Nanobody edits against a Nocardia acyl carrier protein

Target, an acyl carrier protein from Nocardia: MTHNRIHTSSEVTDTVLRMFGTELDTEVRPHDAISDLSAIDSVKLMRLVTDLEDHYRISLDDDAVFTVTTVGDLIDLVSTTLDSQP

Starting nanobody (VHH): QVQLVESGGGVVQPGRSLRLSCAASGSDFILLVMGWYRQAPGKQRELVASINLILDTTNYADSVKGRFTISRDNSKNTMYLQMNSLKPEDTAVYYCYAIASTLDSSGNRVRGIYWGQGTQVTVSS

Backbone model:
């Protein structure tokens, strides 16, 4: 008798794209390489990741965070982390 | 916690070189990224160079590509910025930064951003 998580893969996608798009004031797509987003450096990426961790109440693995190359890779990391929570 | 100590700044003529260093110290930390930002008077702080310590990849601002080289000494948690062919527009305070994983008081891993106090580089004829 516990509340189920309601975070779907589609909802995670929408949230990540919105957070990146708001930071960059532009449309962001999953296949975009993070290195090609001109306003994103490692410090800003770290802040966006921290915001996602706070939003979902999760802790993303440090090695995984710093090996993602596309926005979609980050979406997958968030989704996988949510699915593996007890 | 992580402490960052920069050194190597100074006053040089255009075309000359400087080498900055940044040493990280502290307890129970893992470095994820190290790099340099700079801030000229009246301007926003901007990325100069960084190294992703997980992938061992480097990133450079377009304005410094081919002139600056970031490197590290893994055995000493020390990062270097070799600055060649310096120009007056390179004049700024240079800040070392690191992204690191540390332990909080409960023993949990937390990720943080750490900054040095900055070192002045002045390039003038």
């Amino acid at each position: 008798m516990t509340h189920n998580r309601i975070h779907t893969s589609s909802e995670v996608t929408d949230t990540v794209l919105r957070m990146f798009g708001t930071e960059l004031d532009t449309e962001v797509r999953p296949h975009d390489a993070i290195s090609d987003l001109s306003a994103i450096d490692s410090v800003k990426l770290m802040r966006l990741v921290t915001d996602l961790e706070d939003h979902y109440r999760i802790s993303l693995d440090d090695d995984a965070v710093f090996t993602v190359t596309t926005v979609g890779d980050l979406i997958d990391l968030v989704s996988t982390t949510l699915d593996s929570q007890p | 916690q992580v402490q960052l100590v920069e050194s190597g700044g100074g006053v040089v003529q255009p075309g000359r070189s400087l080498r900055l260093s940044c040493a990280a110290s502290g307890s129970d930390f893992i470095l994820l990224v190290m790099g340099w930002y700079r801030q000229a008077p009246g301007k926003q702080r901007e990325l100069v160079a960084s190294i992703n310590l997980i992938l061992d990849t480097t990133n450079y601002a377009d304005s410094v590509k081919g002139r600056f080289t970031i490197s590290r000494d893994n055995s000493k948690n020390t990062m270097y910025l070799q600055m060649n062919s310096l120009k007056p527009e390179d004049t700024a305070v240079y800040y070392c930064y690191a992204i690191a994983s540390t332990l909080d008081s409960s023993g949990n891993r937390v990720r943080g951003i750490y900054w040095g106090q900055g070192t002045q580089v002045t390039v003038s004829s």

The site was mostly helical, with the target's hydrophobic Val43, Met46 and Phe66 lying among polar Ser42 and Thr67 and acidic Asp41, Glu53, Asp62 and Asp63. All structures and effects on binding here were computed, not measured. Numbering runs sequentially along each chain, without an antibody scheme. Each mutant was built on and compared with the best design so far, called the reference.

1. Leu32Glu/Leu55Ile/Ile99Val changed all three binder CDRs. Leu32 had touched target Asp62 and Phe66, Leu55 target Thr67, and Ile99 target Ser42, Met46 and Phe66. This mutant was expected to bind far more weakly than the reference. No reliable complex emerged. A glutamate near target Asp62 may have been repelled, but the three effects could not be separated.

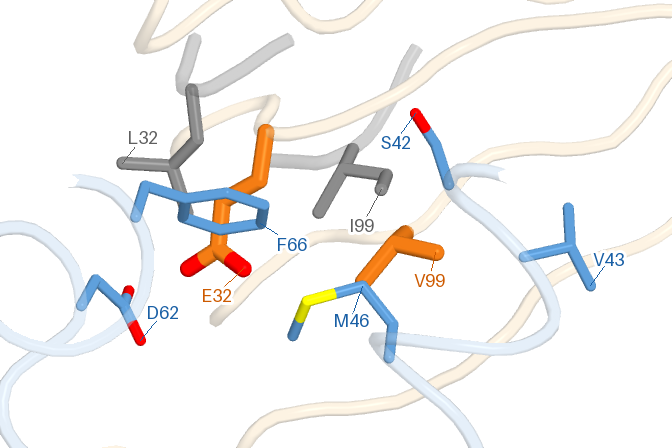
Ile99Val and Leu32Glu near target Ser42, Met46, Asp62 and Phe66, with old side chains gray, new ones orange and target residues blue. Throughout, dashed lines are the polar contacts of just the one model drawn; some don't hold up in repeat predictions, and the text doesn't count them.

2. Ile99Leu altered the CDR3 residue resting against target Ser42, Met46 and Phe66. Predicted engagement with the target faded sharply, and the binder could not be placed with confidence. Leucine matches isoleucine in size but branches farther from the backbone, so shape probably mattered here.

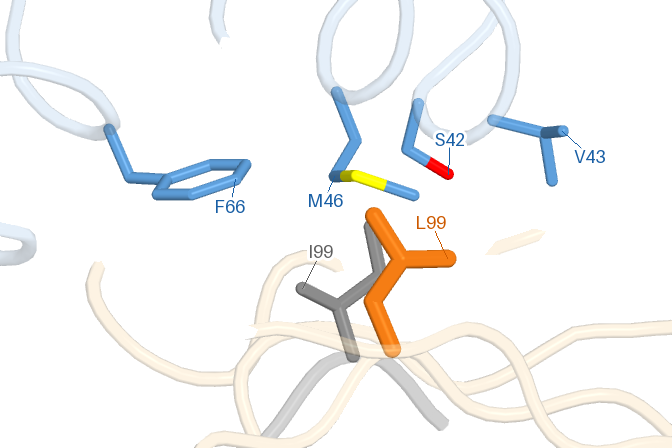
Ile99Leu beside target Ser42, Val43, Met46 and Phe66.

3. Val33Ser/Asn52Ser replaced a CDR1 valine touching target Ser42 and Phe66, and a CDR2 asparagine hydrogen-bonded to that phenylalanine's backbone. Carrying both edits, the binder was predicted to bind far worse than the reference. Its position on the target was uncertain. Serine may have been too short to keep the backbone bond, though this mutant isolated neither edit.

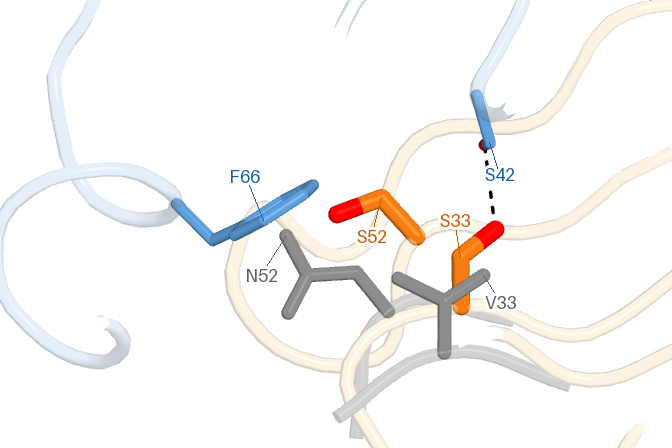
Val33Ser and Asn52Ser with target Ser42 and Phe66.

4. Ser101Tyr enlarged a CDR3 residue that had hydrogen-bonded to target Asp62. As modeled, it appeared to impair binding severely. There was no dependable arrangement to inspect, but the ring plausibly lacked room where a small hydroxyl had fitted.

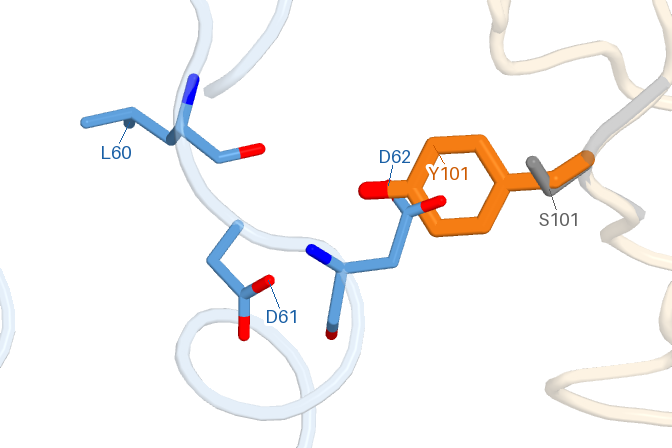
Ser101Tyr laid onto the reference pose, near target Leu60, Asp61 and Asp62.

5. Leu55Tyr put an aromatic ring in CDR2 where leucine had leaned on target Thr67. The mutant was probably a much weaker binder than the reference, according to the prediction. No convincing docking was found, perhaps because this spot could not accommodate a large, rigid side chain.

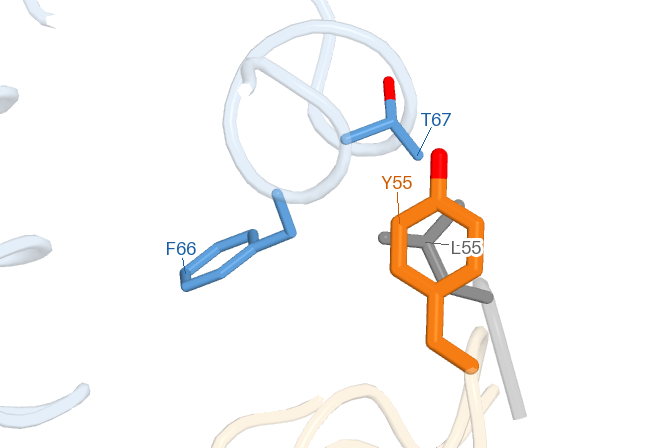
Leu55Tyr next to target Phe66 and Thr67.

6. Ile54Trp/Ile99Leu/Arg111Tyr changed three binder residues touching target Phe66. Ile99 had also met target Ser42 and Met46. Arg111, in CDR3, had lain against target Met46, formed salt bridges with target Glu53 and Asp62, and hydrogen-bonded to the target's Leu60 backbone. Computed affinity decreased greatly, and no trustworthy complex formed. Ile99Leu had done similar damage alone, so little could be learned about the other edits.

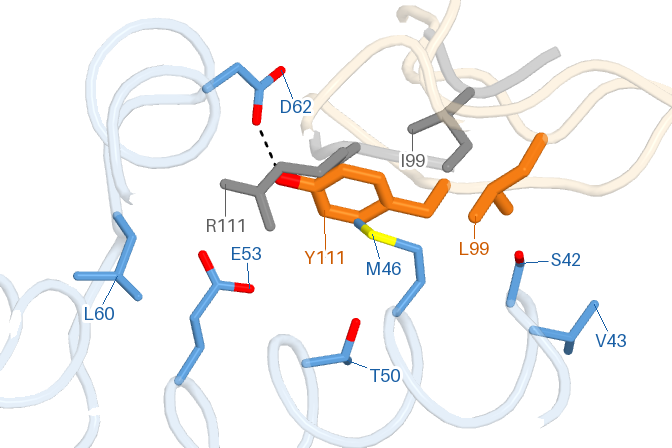
Arg111Tyr and Ile99Leu among target Ser42, Met46, Glu53, Leu60 and Asp62.

7. Arg111Glu reversed the charge on the binder residue bridging target Glu53 and Asp62. Binding was expected to be much weaker than for the reference. The bound geometry was unresolved, but an acid between two target acids would likely have turned attraction into repulsion.

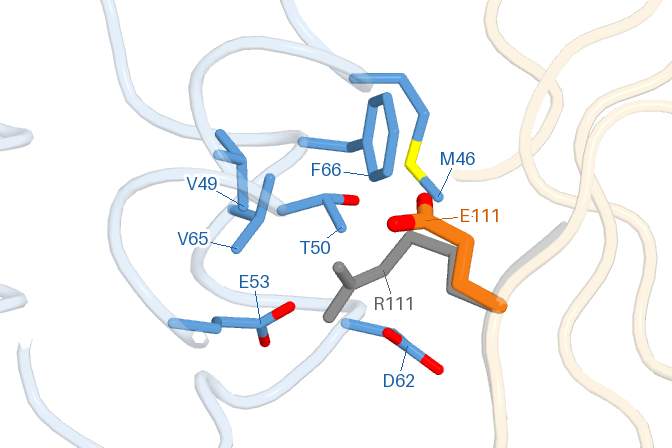
Arg111Glu laid onto the reference pose, with target Met46, Glu53, Asp62 and Phe66.

8. Leu32Tyr/Asn59Thr/Gly112Asp spanned the three CDRs. Leu32 had contacted target Asp62 and Phe66, Asn59 had no consistent partner, and Gly112 had only grazed target Met46. Modeled engagement likely intensified, and this mutant became the reference. Tyr32 kept both contacts, reached target Asp63 and hydrogen-bonded to target Asp62. That aspartate lost its bond to binder Ser101 but gained packing from binder Arg111. Thr59 and Asp112 added no contacts, making the tyrosine a plausible contributor, although it was not tested alone.

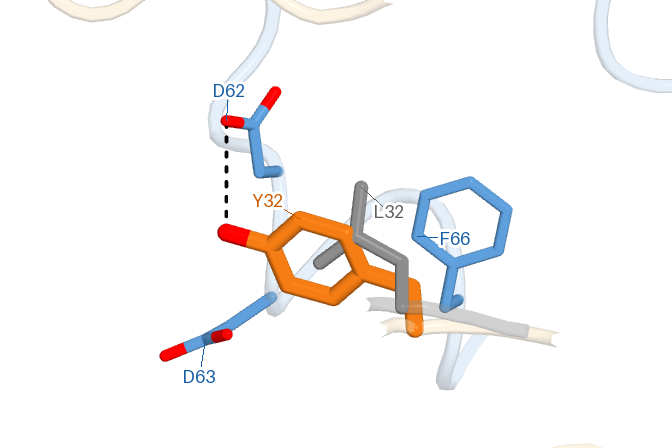
Leu32Tyr with target Asp62, Asp63 and Phe66.

9. Arg111Met neutralized the binder side chain that had paired with target Glu53 and Asp62 and lain along target Met46, Asp62 and Phe66. Carrying it, the binder was predicted to bind worse than the reference. Methionine preserved the packing but lost the salt bridges, while binder Tyr32 gained a hydrogen bond to target Asp63. Together with Arg111Glu, this suggested that the positive charge itself mattered.

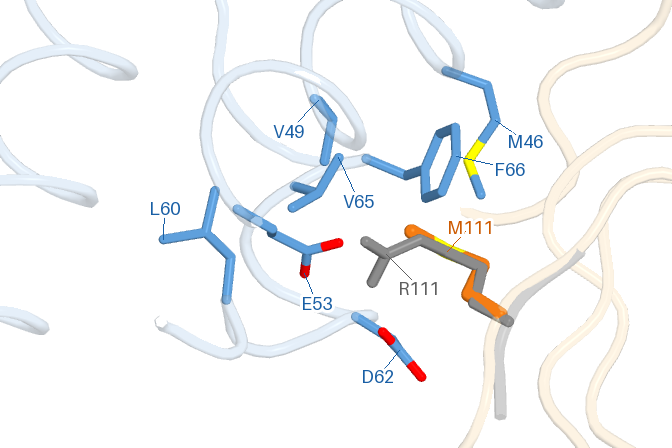
Arg111Met among target Met46, Glu53, Asp62 and Phe66.

10. Tyr32Phe removed the binder hydroxyl bonded to target Asp62, from a ring that also touched target Asp63 and Phe66. In the model, binding appeared essentially unaffected, and Tyr32 stayed. Phenylalanine still met target Asp62 and Phe66, though the Asp63 contact disappeared, as did binder Arg111's packing against Asp62. The ring therefore seemed more important than its hydrogen bond.

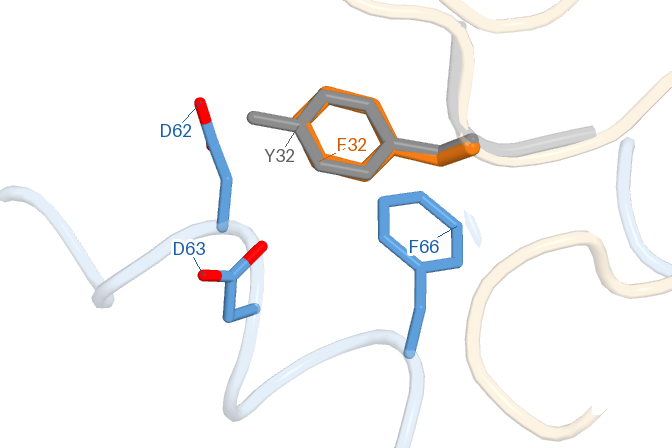
Tyr32Phe beside target Asp62, Asp63 and Phe66.

11. Thr57Ser trimmed a CDR2 residue with no lasting target contact. The mutant was predicted to be about as good a binder as the reference, and was not kept. Serine also found no partner, so the missing methyl probably played little part in the interface.

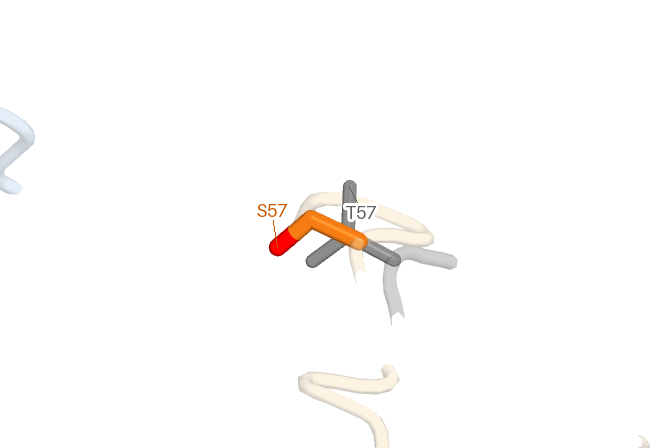
Thr57Ser, with no target residue close enough to draw.

12. Tyr32Lys/Asn52Val replaced the binder ring lying on target Asp62, Asp63 and Phe66, and the asparagine bonded to the target's Phe66 backbone. Predicted affinity decreased. Lys32 touched target Asp62 and Phe66 and formed a salt bridge with target Asp63, which binder Ile54 now also contacted. Val52 met target Phe66 without the hydrogen bond. Losing the ring, the backbone bond or both apparently outweighed the new charge pair.

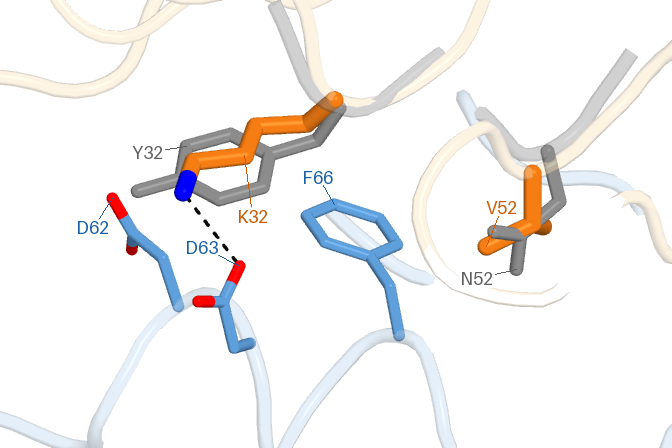
Tyr32Lys and Asn52Val near target Asp62, Asp63 and Phe66.

13. Ile54Asn made a CDR2 position polar where isoleucine had only brushed target Asp63, Phe66 and Thr67. The mutant was expected to bind more tightly than the reference, and replaced it. Asn54 hydrogen-bonded to the backbone and side chain of target Asp63 and rested against target Phe66, while binder Leu55 reached target Thr69. Specific polar bonds probably suited this spot better than a loosely seated hydrophobic group.

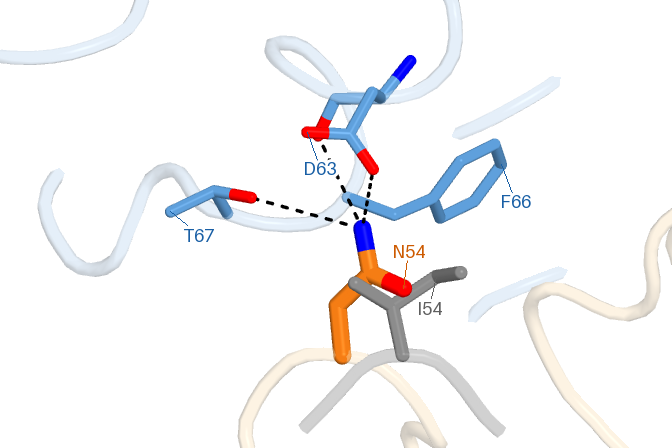
Ile54Asn with target Asp63, Phe66 and Thr67.

14. Ile113Val shortened a CDR3 residue touching target Val43 and Met46. Predicted engagement remained roughly steady, so the reference was unchanged. Valine reached both partners, suggesting that isoleucine's extra carbon was dispensable.

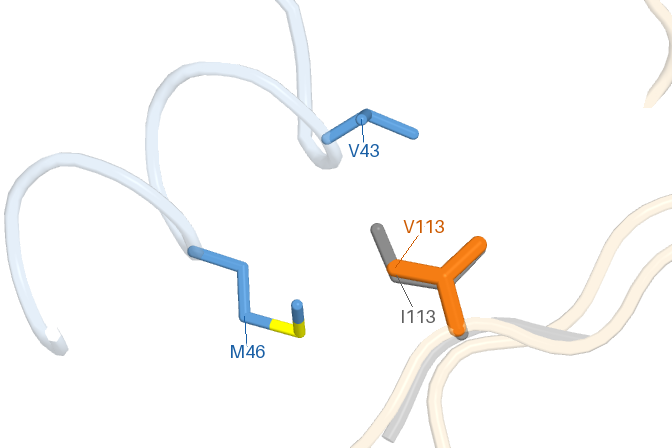
Ile113Val beside target Val43 and Met46.

15. Val33Ser/Ile113Val combined that shortening with replacement of the CDR1 valine against target Ser42 and Phe66. Carrying the pair, the binder was computed to bind better and became the reference. Ser33 only skimmed target Phe66, and Val113 retained just target Val43. Binder Tyr37 gained packing against target Asp41, and binder Thr59 against target Ser35. However, binder Leu55 lost target Thr69, and binder Arg45 approached the like-charged target Arg47. Since Ile113Val alone was neutral, Val33Ser probably helped, by itself or in combination, perhaps by letting the binder settle differently. The local contacts did not explain the gain. It also cast suspicion on Asn52Ser in mutant 3, although that background differed.

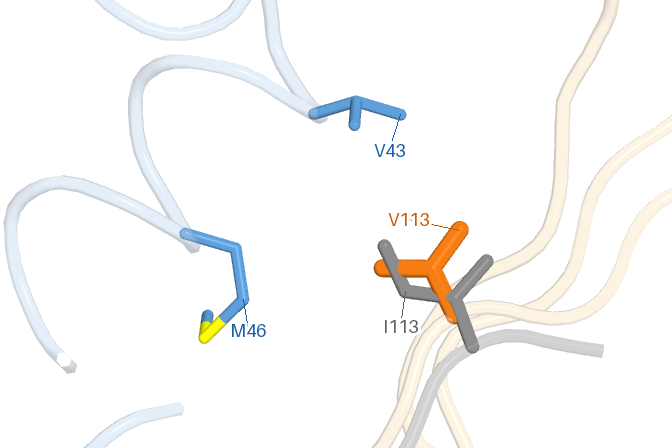
Ile113Val in the double mutant, with target Val43 and Met46.

16. Leu55Phe placed a ring at the binder's contact with target Thr67. As modeled, it appeared to impair binding drastically, leaving no credible bound arrangement. The resemblance to Leu55Tyr pointed to aromatic bulk, more than tyrosine's hydroxyl, as the likely problem.

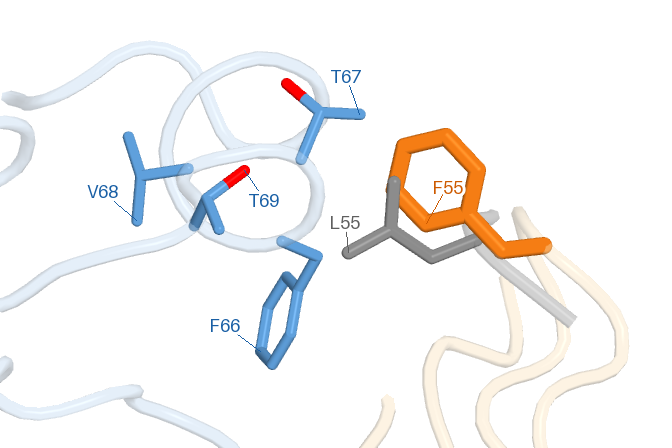
Leu55Phe near target Phe66, Thr67, Val68 and Thr69.

17. Leu55Ser put a small polar residue at the same contact with target Thr67. The prediction made it a weaker binder than the reference. Serine held no stable contact, so this position seemed to need enough reach to touch the target without the bulk of a ring.

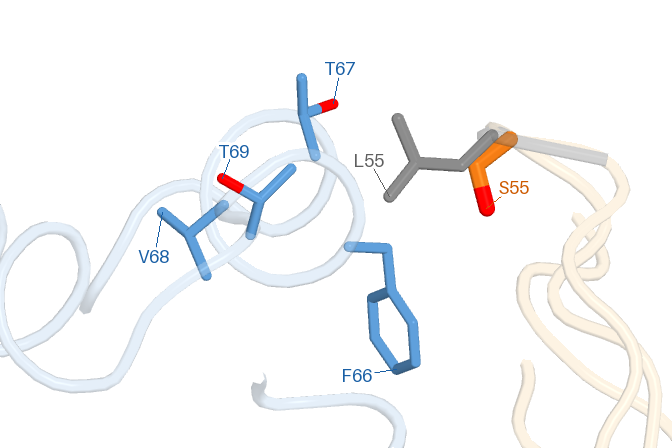
Leu55Ser near target Phe66, Thr67, Val68 and Thr69.

The best design overall was mutant 15, carrying Leu32Tyr/Val33Ser/Ile54Asn/Asn59Thr/Gly112Asp/Ile113Val. It was predicted to bind far better than the start, with a confidently modeled interface.

Final sequence: QVQLVESGGGVVQPGRSLRLSCAASGSDFILYSMGWYRQAPGKQRELVASINLNLDTTTYADSVKGRFTISRDNSKNTMYLQMNSLKPEDTAVYYCYAIASTLDSSGNRVRDVYWGQGTQVTVSS

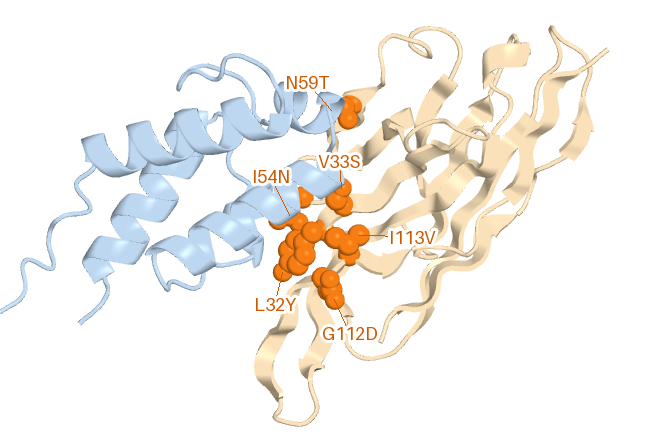
The final complex, with the target pale blue, the binder pale orange and side chains differing from the start as orange spheres.

Around target Phe66 and the nearby acids, the predictions favored an aromatic ring at binder position 32, where tyrosine and phenylalanine served similarly. They also favored asparagines at 52 and 54, bonded to the target backbone at Phe66 and Asp63, though Asn52 was never edited alone. Binder Arg111 supplied the positive charge for target Glu53 and Asp62, Ile99 fitted against target Met46 and Phe66, and Leu55 covered target Thr67. Serine was favored at binder position 33 in the later background.

Target Val43 was covered by binder Tyr37, Tyr97, Trp115 and position 113, which accepted valine or isoleucine. The two tyrosines also hydrogen-bonded to target Asp41 and Ser42, but neither they nor Trp115 were varied. On the binder, the predictions argued against removing or reversing the charge at 111, leucine at 99, a bulky ring at 55 or 101, and shrinking 55 to serine.